# Mutating a minibinder against TraY

The target is the relaxosome protein TraY from Rahnella.

Target sequence: MKKKEVRLIVELPMFYDKFLSESSERSFRTKAKEASIRLQDHLNNSLNSIVPDIKKPGVMITLTVGIPMDFNKKLSICAIINAREKSKEASLRIQDHLSRFSGIASIGRRIN

Starting binder sequence: QQQQLSRSQRRRRLRRLARLARRLRRRRRRGAGGGEEEDEEEASRLAEEILQELLQLDEEEEAEFDRMIQEWIASTA

Structure prediction before any mutation:
């Protein structure tokens, strides 16, 4: 087995779609892969963080985001901490990352 | 002798993990309300213990754990 990934269906407010698209184009990734890298980076640096559920009105977009099994385990812990479904926790962490960083070169190498 | 856990032993392990998860959430709720550093440190210790146990699970066990946690969160939200 060369790759083991868990796929999550993530809903994001349309507000973030422009930022995600521009970021993914600059990094030469699909939007789904860009969201995945940002989620993995967030999980590595903010495992125990309380991430608030900030409700944004408007249309939601849907992405299928794949992450490695090890990161899925970290996400499960985060979902427990914040009493949320994993897909919702993932969405909020991706939103938090997009609101704080314009890009990401690799896990651990955020771009302000 | 086989090194694999029986079906009932695997389920028992998952129930123990669910108990640890419940304790973790309880500690985080207390810490958030009172600003207790001791609760935050214990929550971090519990999170690492759960992570180490999750690393031992195979794919089917992890899927079952996820279902148990999701059901529990829904019942306590």
């Amino acid at each position: 087995m060369k790759k083991k990934e868990v796929r999550l269906i993530v809903e994001l407010p349309m507000f973030y779609d422009k930022f995600l698209s521009e970021s993914s184009e600059r990094s030469f990734r699909t939007k789904a892969k860009e969201a995945s890298i940002r989620l993995q980076d967030h999980l590595n640096n903010s495992l125990n963080s309380i991430v608030p559920d900030i409700k944004k009105p408007g249309v939601m977009i849907t992405l299928t985001v794949g992450i490695p099994m090890d990161f899925n385990k970290k996400l499960s812990i985060c979902a427990i901490i914040n009493a949320r479904e994993k897909s919702k926790e993932a969405s909020l962490r991706i939103q938090d990352h997009l609101s704080r960083f314009s890009g990401i070169a690799s896990i651990g190498r955020r771009i302000n | 002798q086989q090194q694999q856990l029986s079906r009932s032993q695997r389920r028992r392990r998952l129930r123990r993990l669910a108990r640890l998860a419940r304790r973790l959430r309880r500690r985080r709720r207390r810490g958030a309300g009172g600003g207790e550093e001791e609760d935050e440190e214990e929550a971090s210790r519990l999170a690492e213990e759960i992570l180490q146990e999750l690393l031992q699970l195979d794919e089917e066990e992890e899927a079952e754990f996820d279902r148990m946690i999701q059901e529990w969160i829904a019942s306590t939200a």

All structures and effects described here are computed predictions, not measurements.

## Leucine 24 to histidine, aspartate 66 to glutamate

How would these mutations change the binder's predicted engagement with the target? They weaken it.

In the starting binder, Leu24 of helix 1 rests against target Ile81, while Asp66 of helix 3 hydrogen-bonds to target Ser76 and forms a salt bridge with Lys86. The mutant cannot be placed reliably on the target. Histidine may be too polar for its hydrophobic partner, or glutamate too long for aspartate's bonds. The starting design remains the running best.

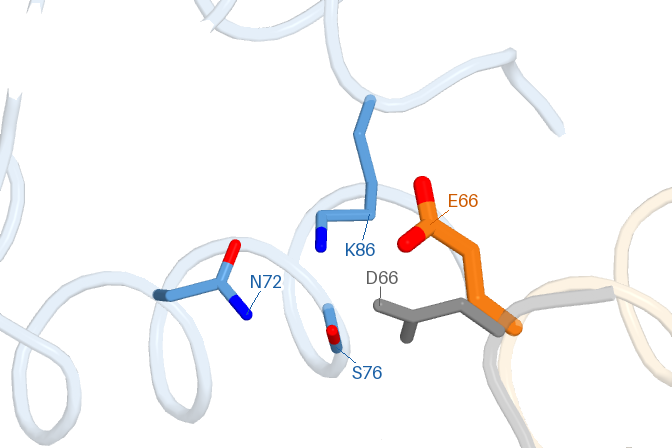
Aspartate 66 to glutamate, overlaid on the earlier pose near target Asn72, Ser76 and Lys86, with the old side chain gray, the new one orange and target residues blue. In every panel, a dashed line is a polar contact in that particular model; a bond that most other predictions lack is treated as absent in the text.

## Alanine 21 to arginine, alanine 47 to serine, glutamate 62 to alanine

Is this mutant predicted to bind more tightly or more loosely than the running best? More loosely.

Binder Ala21 sits against target Ile80, and binder Ala47 grazes Asn48 and Ile77. Glu62, in helix 3, hydrogen-bonds to target Asn72 and pairs with the charge of Lys73. Alanine can do neither, and arginine may crowd Ile80, but the mutant's position is too uncertain to tell.

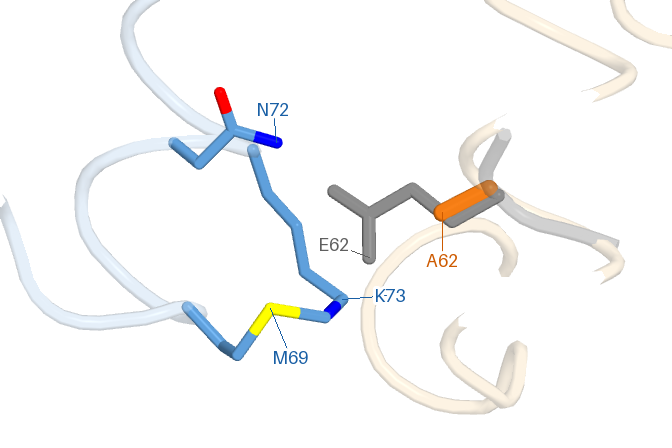
Glutamate 62 to alanine, overlaid on the earlier pose near target Met69, Asn72 and Lys73.

## Leucine 55 to threonine, isoleucine 73 to valine

Does this pair improve or worsen predicted binding? Neither; it looks neutral.

In binder helix 2, Thr55 only brushes target Lys73, where leucine packed against it, and Glu62 loses its salt bridge to that lysine. Binder Val73 keeps isoleucine's contacts with Ala83 and Arg84 in a target loop. Both positions seem to tolerate some shortening, but the running best stays as it is.

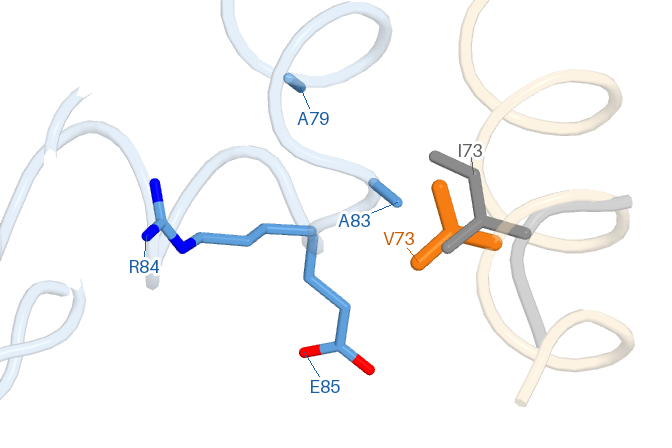
Isoleucine 73 to valine beside target Ala79, Ala83, Arg84 and Glu85.

## Arginine 25 to lysine, leucine 54 to glutamate, glutamate 62 to aspartate

What do these mutations do to predicted affinity? They reduce it.

Binder Arg25 lies against target Ala83, while Leu54 and Glu62 both pack on target Lys73. No dependable pose emerges for the mutant. A glutamate near a lysine sounds attractive, but lysine also has a hydrocarbon stem, which leucine may cover better. The shorter Asp62 might also fall short of target Asn72.

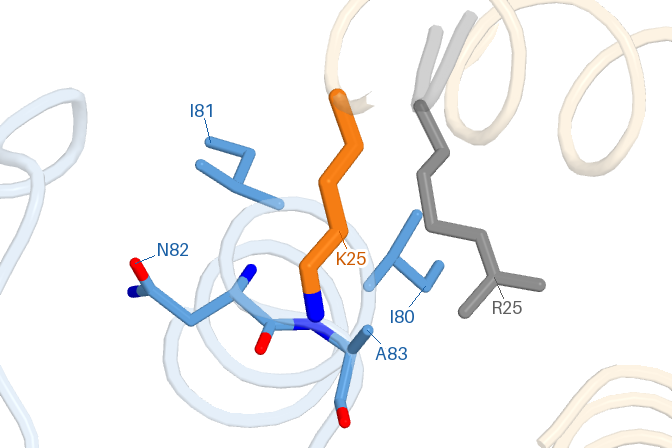
Arginine 25 to lysine, overlaid on the earlier pose near target Ile80, Ile81, Asn82 and Ala83.

## Arginine 25 to asparagine, tryptophan 72 to isoleucine

Is this mutant a predicted stronger binder, a weaker one, or no change? A weaker binder.

Its placement on the target is uncertain. Asparagine may lack the reach that lets binder Arg25 meet target Ala83. Binder Trp72 only skims target Ile80, so its contacts explain little, although such a large ring could help support the binder's own fold.

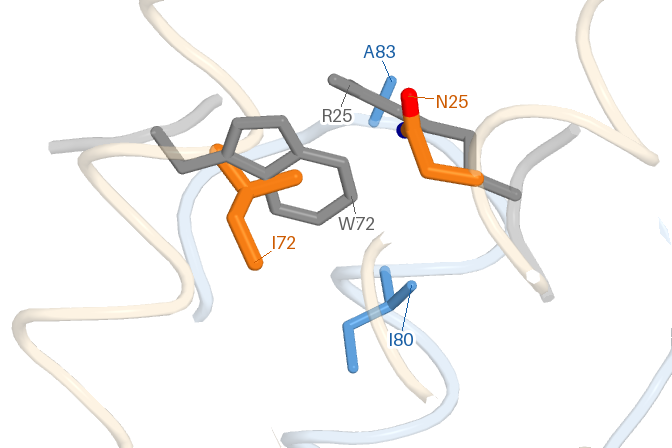
Arginine 25 to asparagine and tryptophan 72 to isoleucine beside target Ile80 and Ala83.

## Alanine 21 to valine, leucine 55 to glutamine

How would this pair change predicted engagement? It weakens it.

Binder Ala21 and Leu55 pack on target Ile80 and Lys73, respectively, and the mutant finds no convincing pose. Branched valine may be too bulky at 21. Glutamine adds polarity at 55, but the earlier neutral result with threonine shows that polarity there need not be costly.

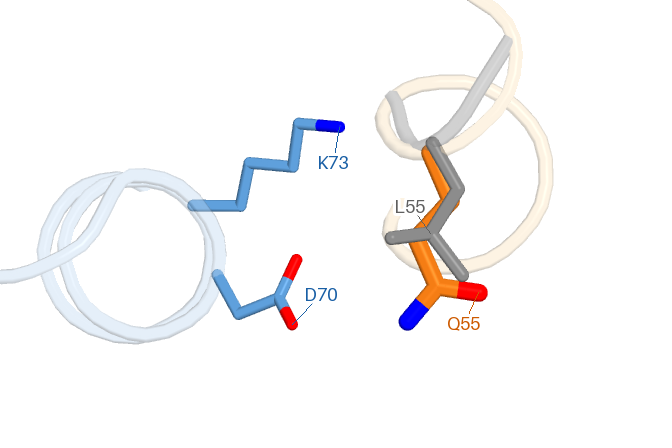
Leucine 55 to glutamine beside target Asp70 and Lys73.

## Arginine 25 to lysine, isoleucine 50 to arginine

Would this mutant be expected to bind more tightly or more loosely than the running best? More loosely.

Binder Ile50, in helix 2, lightly touches target Ile77, a hydrophobic neighbor unlikely to welcome arginine. Lysine preserves the charge of binder Arg25 but not its flat guanidinium tip. Either change could matter, and no trustworthy pose is available to separate them.

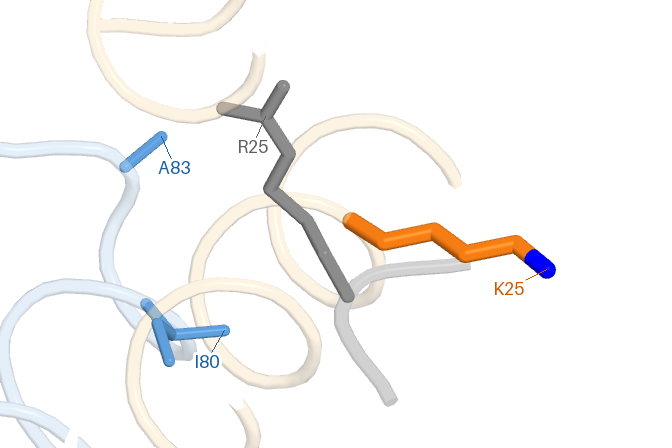
Arginine 25 to lysine, overlaid on the earlier pose near target Ile80 and Ala83.

## Arginine 28 to alanine, alanine 32 to glutamine, glutamate 62 to histidine

Do these mutations improve or worsen predicted binding? They improve it greatly.

In binder helix 1, Ala28 gives up arginine's hydrogen bond to the backbone of target Asn48 but still packs on Ile81. Gln32 lies against target Ile50, which alanine scarcely reached. His62 trades glutamate's salt bridge and Asn72 hydrogen bond for packing on target Asn72 and Lys73 and a hydrogen bond to Ser76.

Closer fit may outweigh the lost bonds, though no mutation can be credited individually. All three carry forward in the new running best.

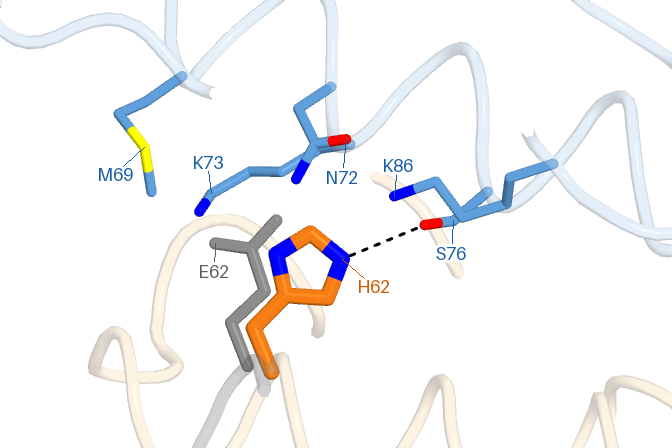
Glutamate 62 to histidine among target Met69, Asn72, Lys73, Ser76 and Lys86.

## Leucine 24 to methionine, leucine 51 to valine

What does this pair do to expected affinity? It reduces it sharply.

In the running best, Leu24 covers target Ile80 and Ile81, and Leu51 covers target Lys73 and Ile77. The mutant has no reliable pose. Both replacements are hydrophobic, so shape probably matters: methionine is more flexible, while valine is shorter and less suited to a helix.

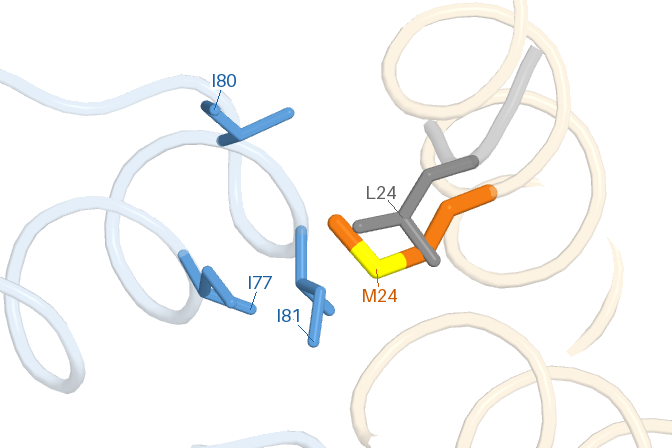
Leucine 24 to methionine beside target Ile77, Ile80 and Ile81.

## Glutamine 32 to glutamate, serine 44 to lysine, aspartate 66 to glycine

Does this mutant count as stronger, weaker or unchanged in predicted binding? Much weaker.

Binder Glu32 still packs on target Ile50, but Lys44 loses serine's hydrogen bond to target Asn48. Gly66 makes no lasting contact, giving up the bonds to target Ser76 and Lys86.

Other contacts shift too. Binder Leu55 moves from target Lys73 to Asp70, and the backbone of binder Leu57 gains a hydrogen bond to Lys73. Leu24 no longer packs on target Ile80, nor His62 on Asn72. Losing polar anchors may have unsettled the wider interface.

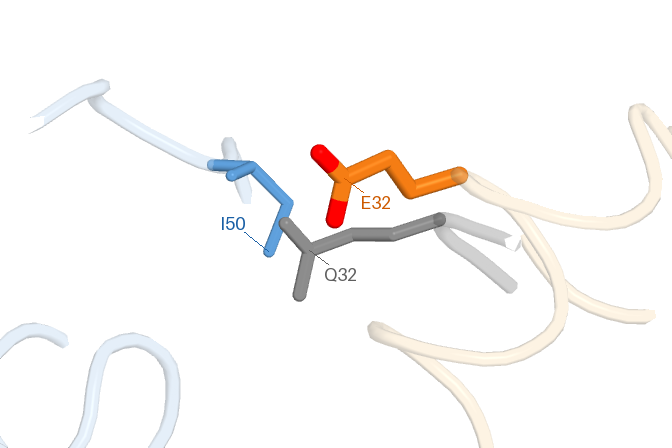
Glutamine 32 to glutamate beside target Ile50.

## Leucine 24 to methionine, serine 44 to histidine, glutamate 59 to valine

How would these mutations alter modelled engagement? They weaken it greatly.

Binder Met24 retains target Ile80 and Ile81, and His44 keeps the hydrogen bond to target Asn48 while adding packing. Val59, in helix 3, still touches target Met69 but loses glutamate's salt bridge to Lys4. That loss is the most visible explanation, although methionine at 24 also features in the earlier large drop.

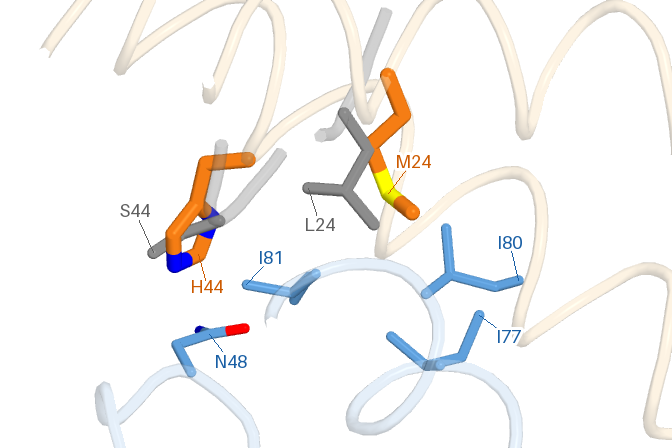
Leucine 24 to methionine and serine 44 to histidine near target Asn48, Ile77, Ile80 and Ile81.

## Alanine 21 to valine, leucine 55 to aspartate, histidine 62 to threonine

Is binding predicted to be tighter or looser than for the running best? Far looser.

The mutant cannot be positioned with any certainty. Threonine may be too small to span target Asn72, Lys73 and Ser76 as binder His62 does. Asp55 puts a charge where leucine meets the stem of Lys73, and Val21 may again crowd target Ile80.

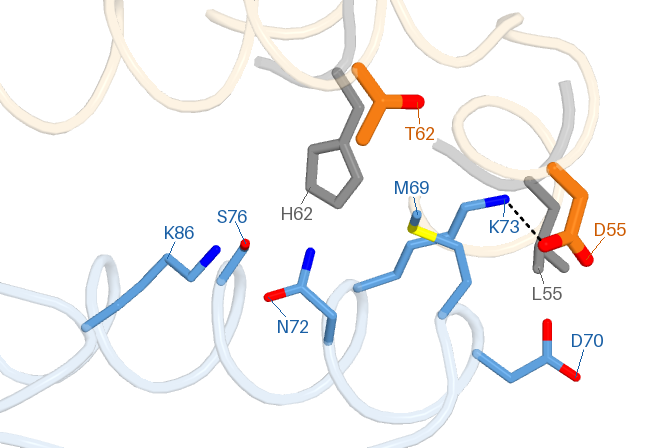
Histidine 62 to threonine and leucine 55 to aspartate near target Met69, Asp70, Asn72, Lys73, Ser76 and Lys86.

## Leucine 54 to glutamine, glutamate 59 to glutamine

Does this pair help or hurt predicted binding? It hurts it severely.

Binder Leu54 packs on target Lys73 and Ile77, while Glu59 pairs with target Lys4. Glutamine makes the first position polar and the second uncharged, plausibly undermining both interactions. The mutant's pose is too doubtful to confirm this.

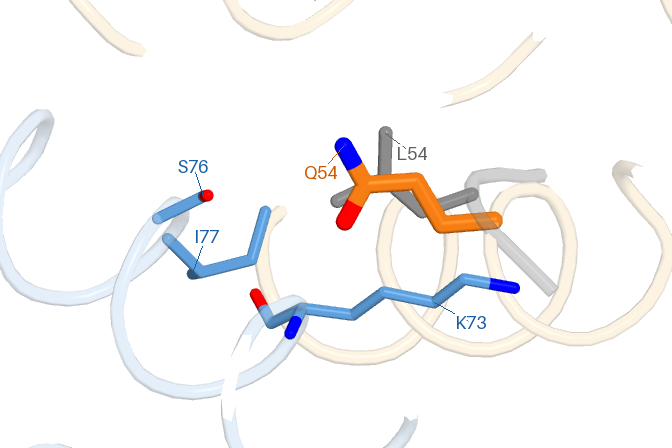
Leucine 54 to glutamine beside target Lys73, Ser76 and Ile77.

## Aspartate 66 to tyrosine, isoleucine 73 to proline

What happens to computed affinity with these mutations? It falls steeply.

No credible pose results. Tyrosine is bulky and cannot replace the salt bridge from binder Asp66 to target Lys86. Binder Ile73 rests on target Ala83, and although valine was tolerated here, proline lacks a backbone amide hydrogen and may disrupt helix 3.

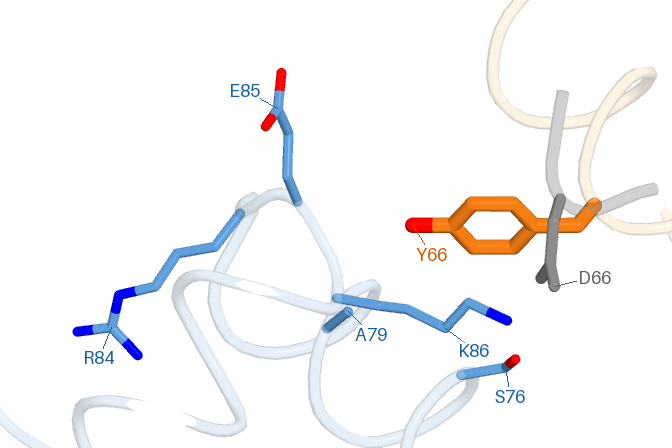
Aspartate 66 to tyrosine near target Ser76, Ala79, Arg84, Glu85 and Lys86.

## Isoleucine 50 to alanine, leucine 54 to glutamine, glutamate 59 to arginine

Where does this mutant belong in predicted binding: stronger, weaker or unchanged? Far weaker.

Binder Ile50 and Leu54 both cover target Ile77, and their replacements offer less hydrophobic surface. Arg59 brings a positive charge where glutamate pairs with the positive target Lys4. These are plausible penalties, though the mutant's placement is unresolved.

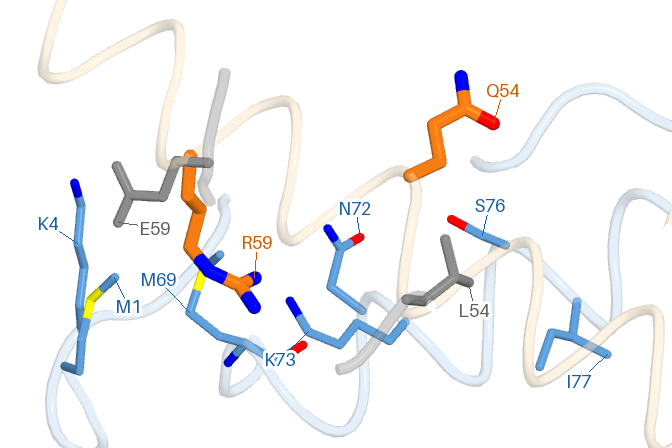
Leucine 54 to glutamine and glutamate 59 to arginine, overlaid on the earlier pose near target Lys4, Met69, Lys73 and Ile77.

## Alanine 28 to proline, aspartate 66 to asparagine

How would this pair affect expected engagement? It weakens it drastically.

Again there is no well-defined pose. Proline may kink binder helix 1 where Ala28 meets target Ile81. Asparagine at 66 could still hydrogen-bond to target Ser76, but it lacks the charge that attracts Lys86.

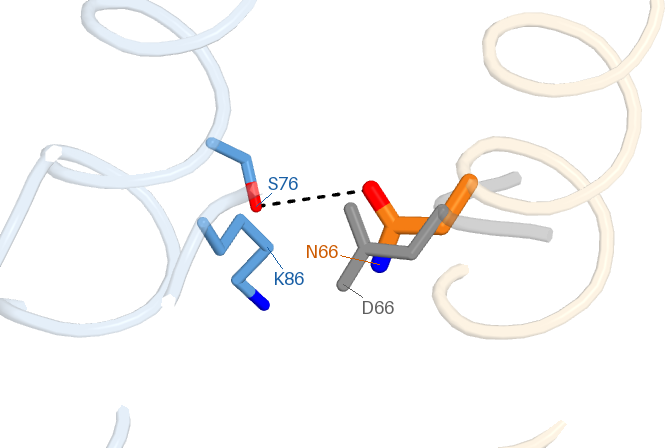
Aspartate 66 to asparagine beside target Ser76 and Lys86.

## Alanine 43 to valine, isoleucine 69 to methionine

Is this mutant predicted to bind more tightly or more loosely than the running best? More tightly.

In binder helix 2, Val43 packs on target Asn48, where alanine made no consistent contact. Binder Met69 keeps isoleucine's contact with target Ile80, and Arg25 now packs on Ile80 too. Added packing probably explains the gain, though the two mutations are not tested separately. Both carry forward.

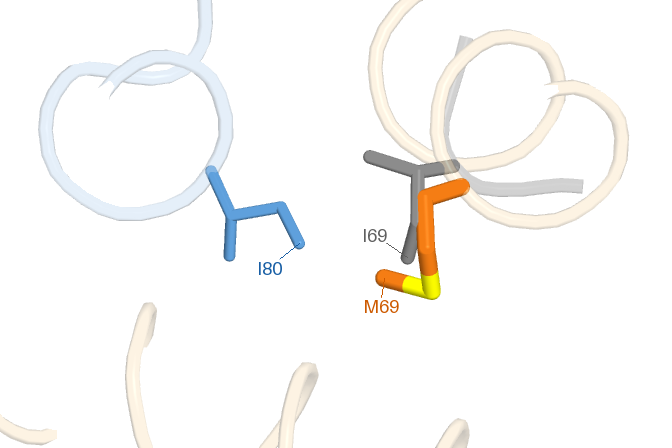
Isoleucine 69 to methionine beside target Ile80.

## What the target asks of a binder

The best design overall combines arginine 28 to alanine, alanine 32 to glutamine, alanine 43 to valine, glutamate 62 to histidine and isoleucine 69 to methionine. It is predicted to bind far better than the starting design, with a confidently modelled interface.

Final binder sequence: QQQQLSRSQRRRRLRRLARLARRLRRRARRGQGGGEEEDEEEVSRLAEEILQELLQLDEEEHAEFDRMMQEWIASTA

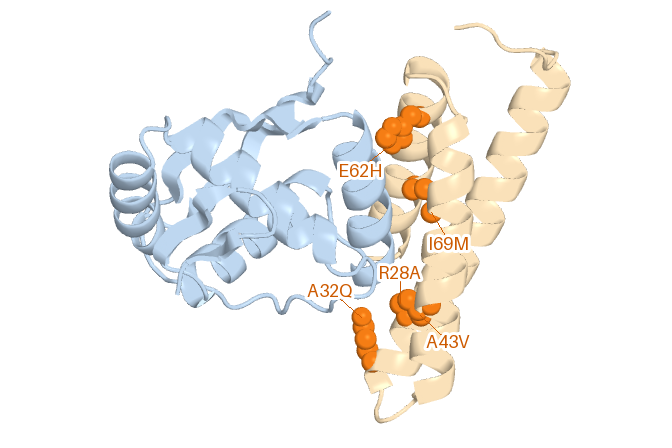
The final complex, with the target pale blue, the binder pale orange and the side chains that differ from the start as orange spheres.

The predictions favor close hydrophobic packing along the target helix bearing Lys73, Ile77, Ile80 and Ile81. Binder Ile50, Leu51 and Leu54 cover Ile77, and the leucines at 51, 54 and 55 meet Lys73. Ala21, Arg25, Phe65 and Met69 surround Ile80, while Leu24 and the small Ala28 face Ile81. On the target's loops, binder Val43 meets Asn48, Gln32 meets Ile50, and isoleucine or valine at 73 meets Ala83.

They also favor well-placed polar groups: binder Glu59 for target Lys4, His62 for Ser76, and the short, acidic Asp66 for Ser76 and Lys86.

Because every mutant combines changes, the cautions are inferences. The predictions argue against bulk at binder position 21, replacing Leu24 or Arg25, polar or smaller side chains at 50, 51 and 54, removing the negative charges at 59 and 66, and putting proline in the contacting helices.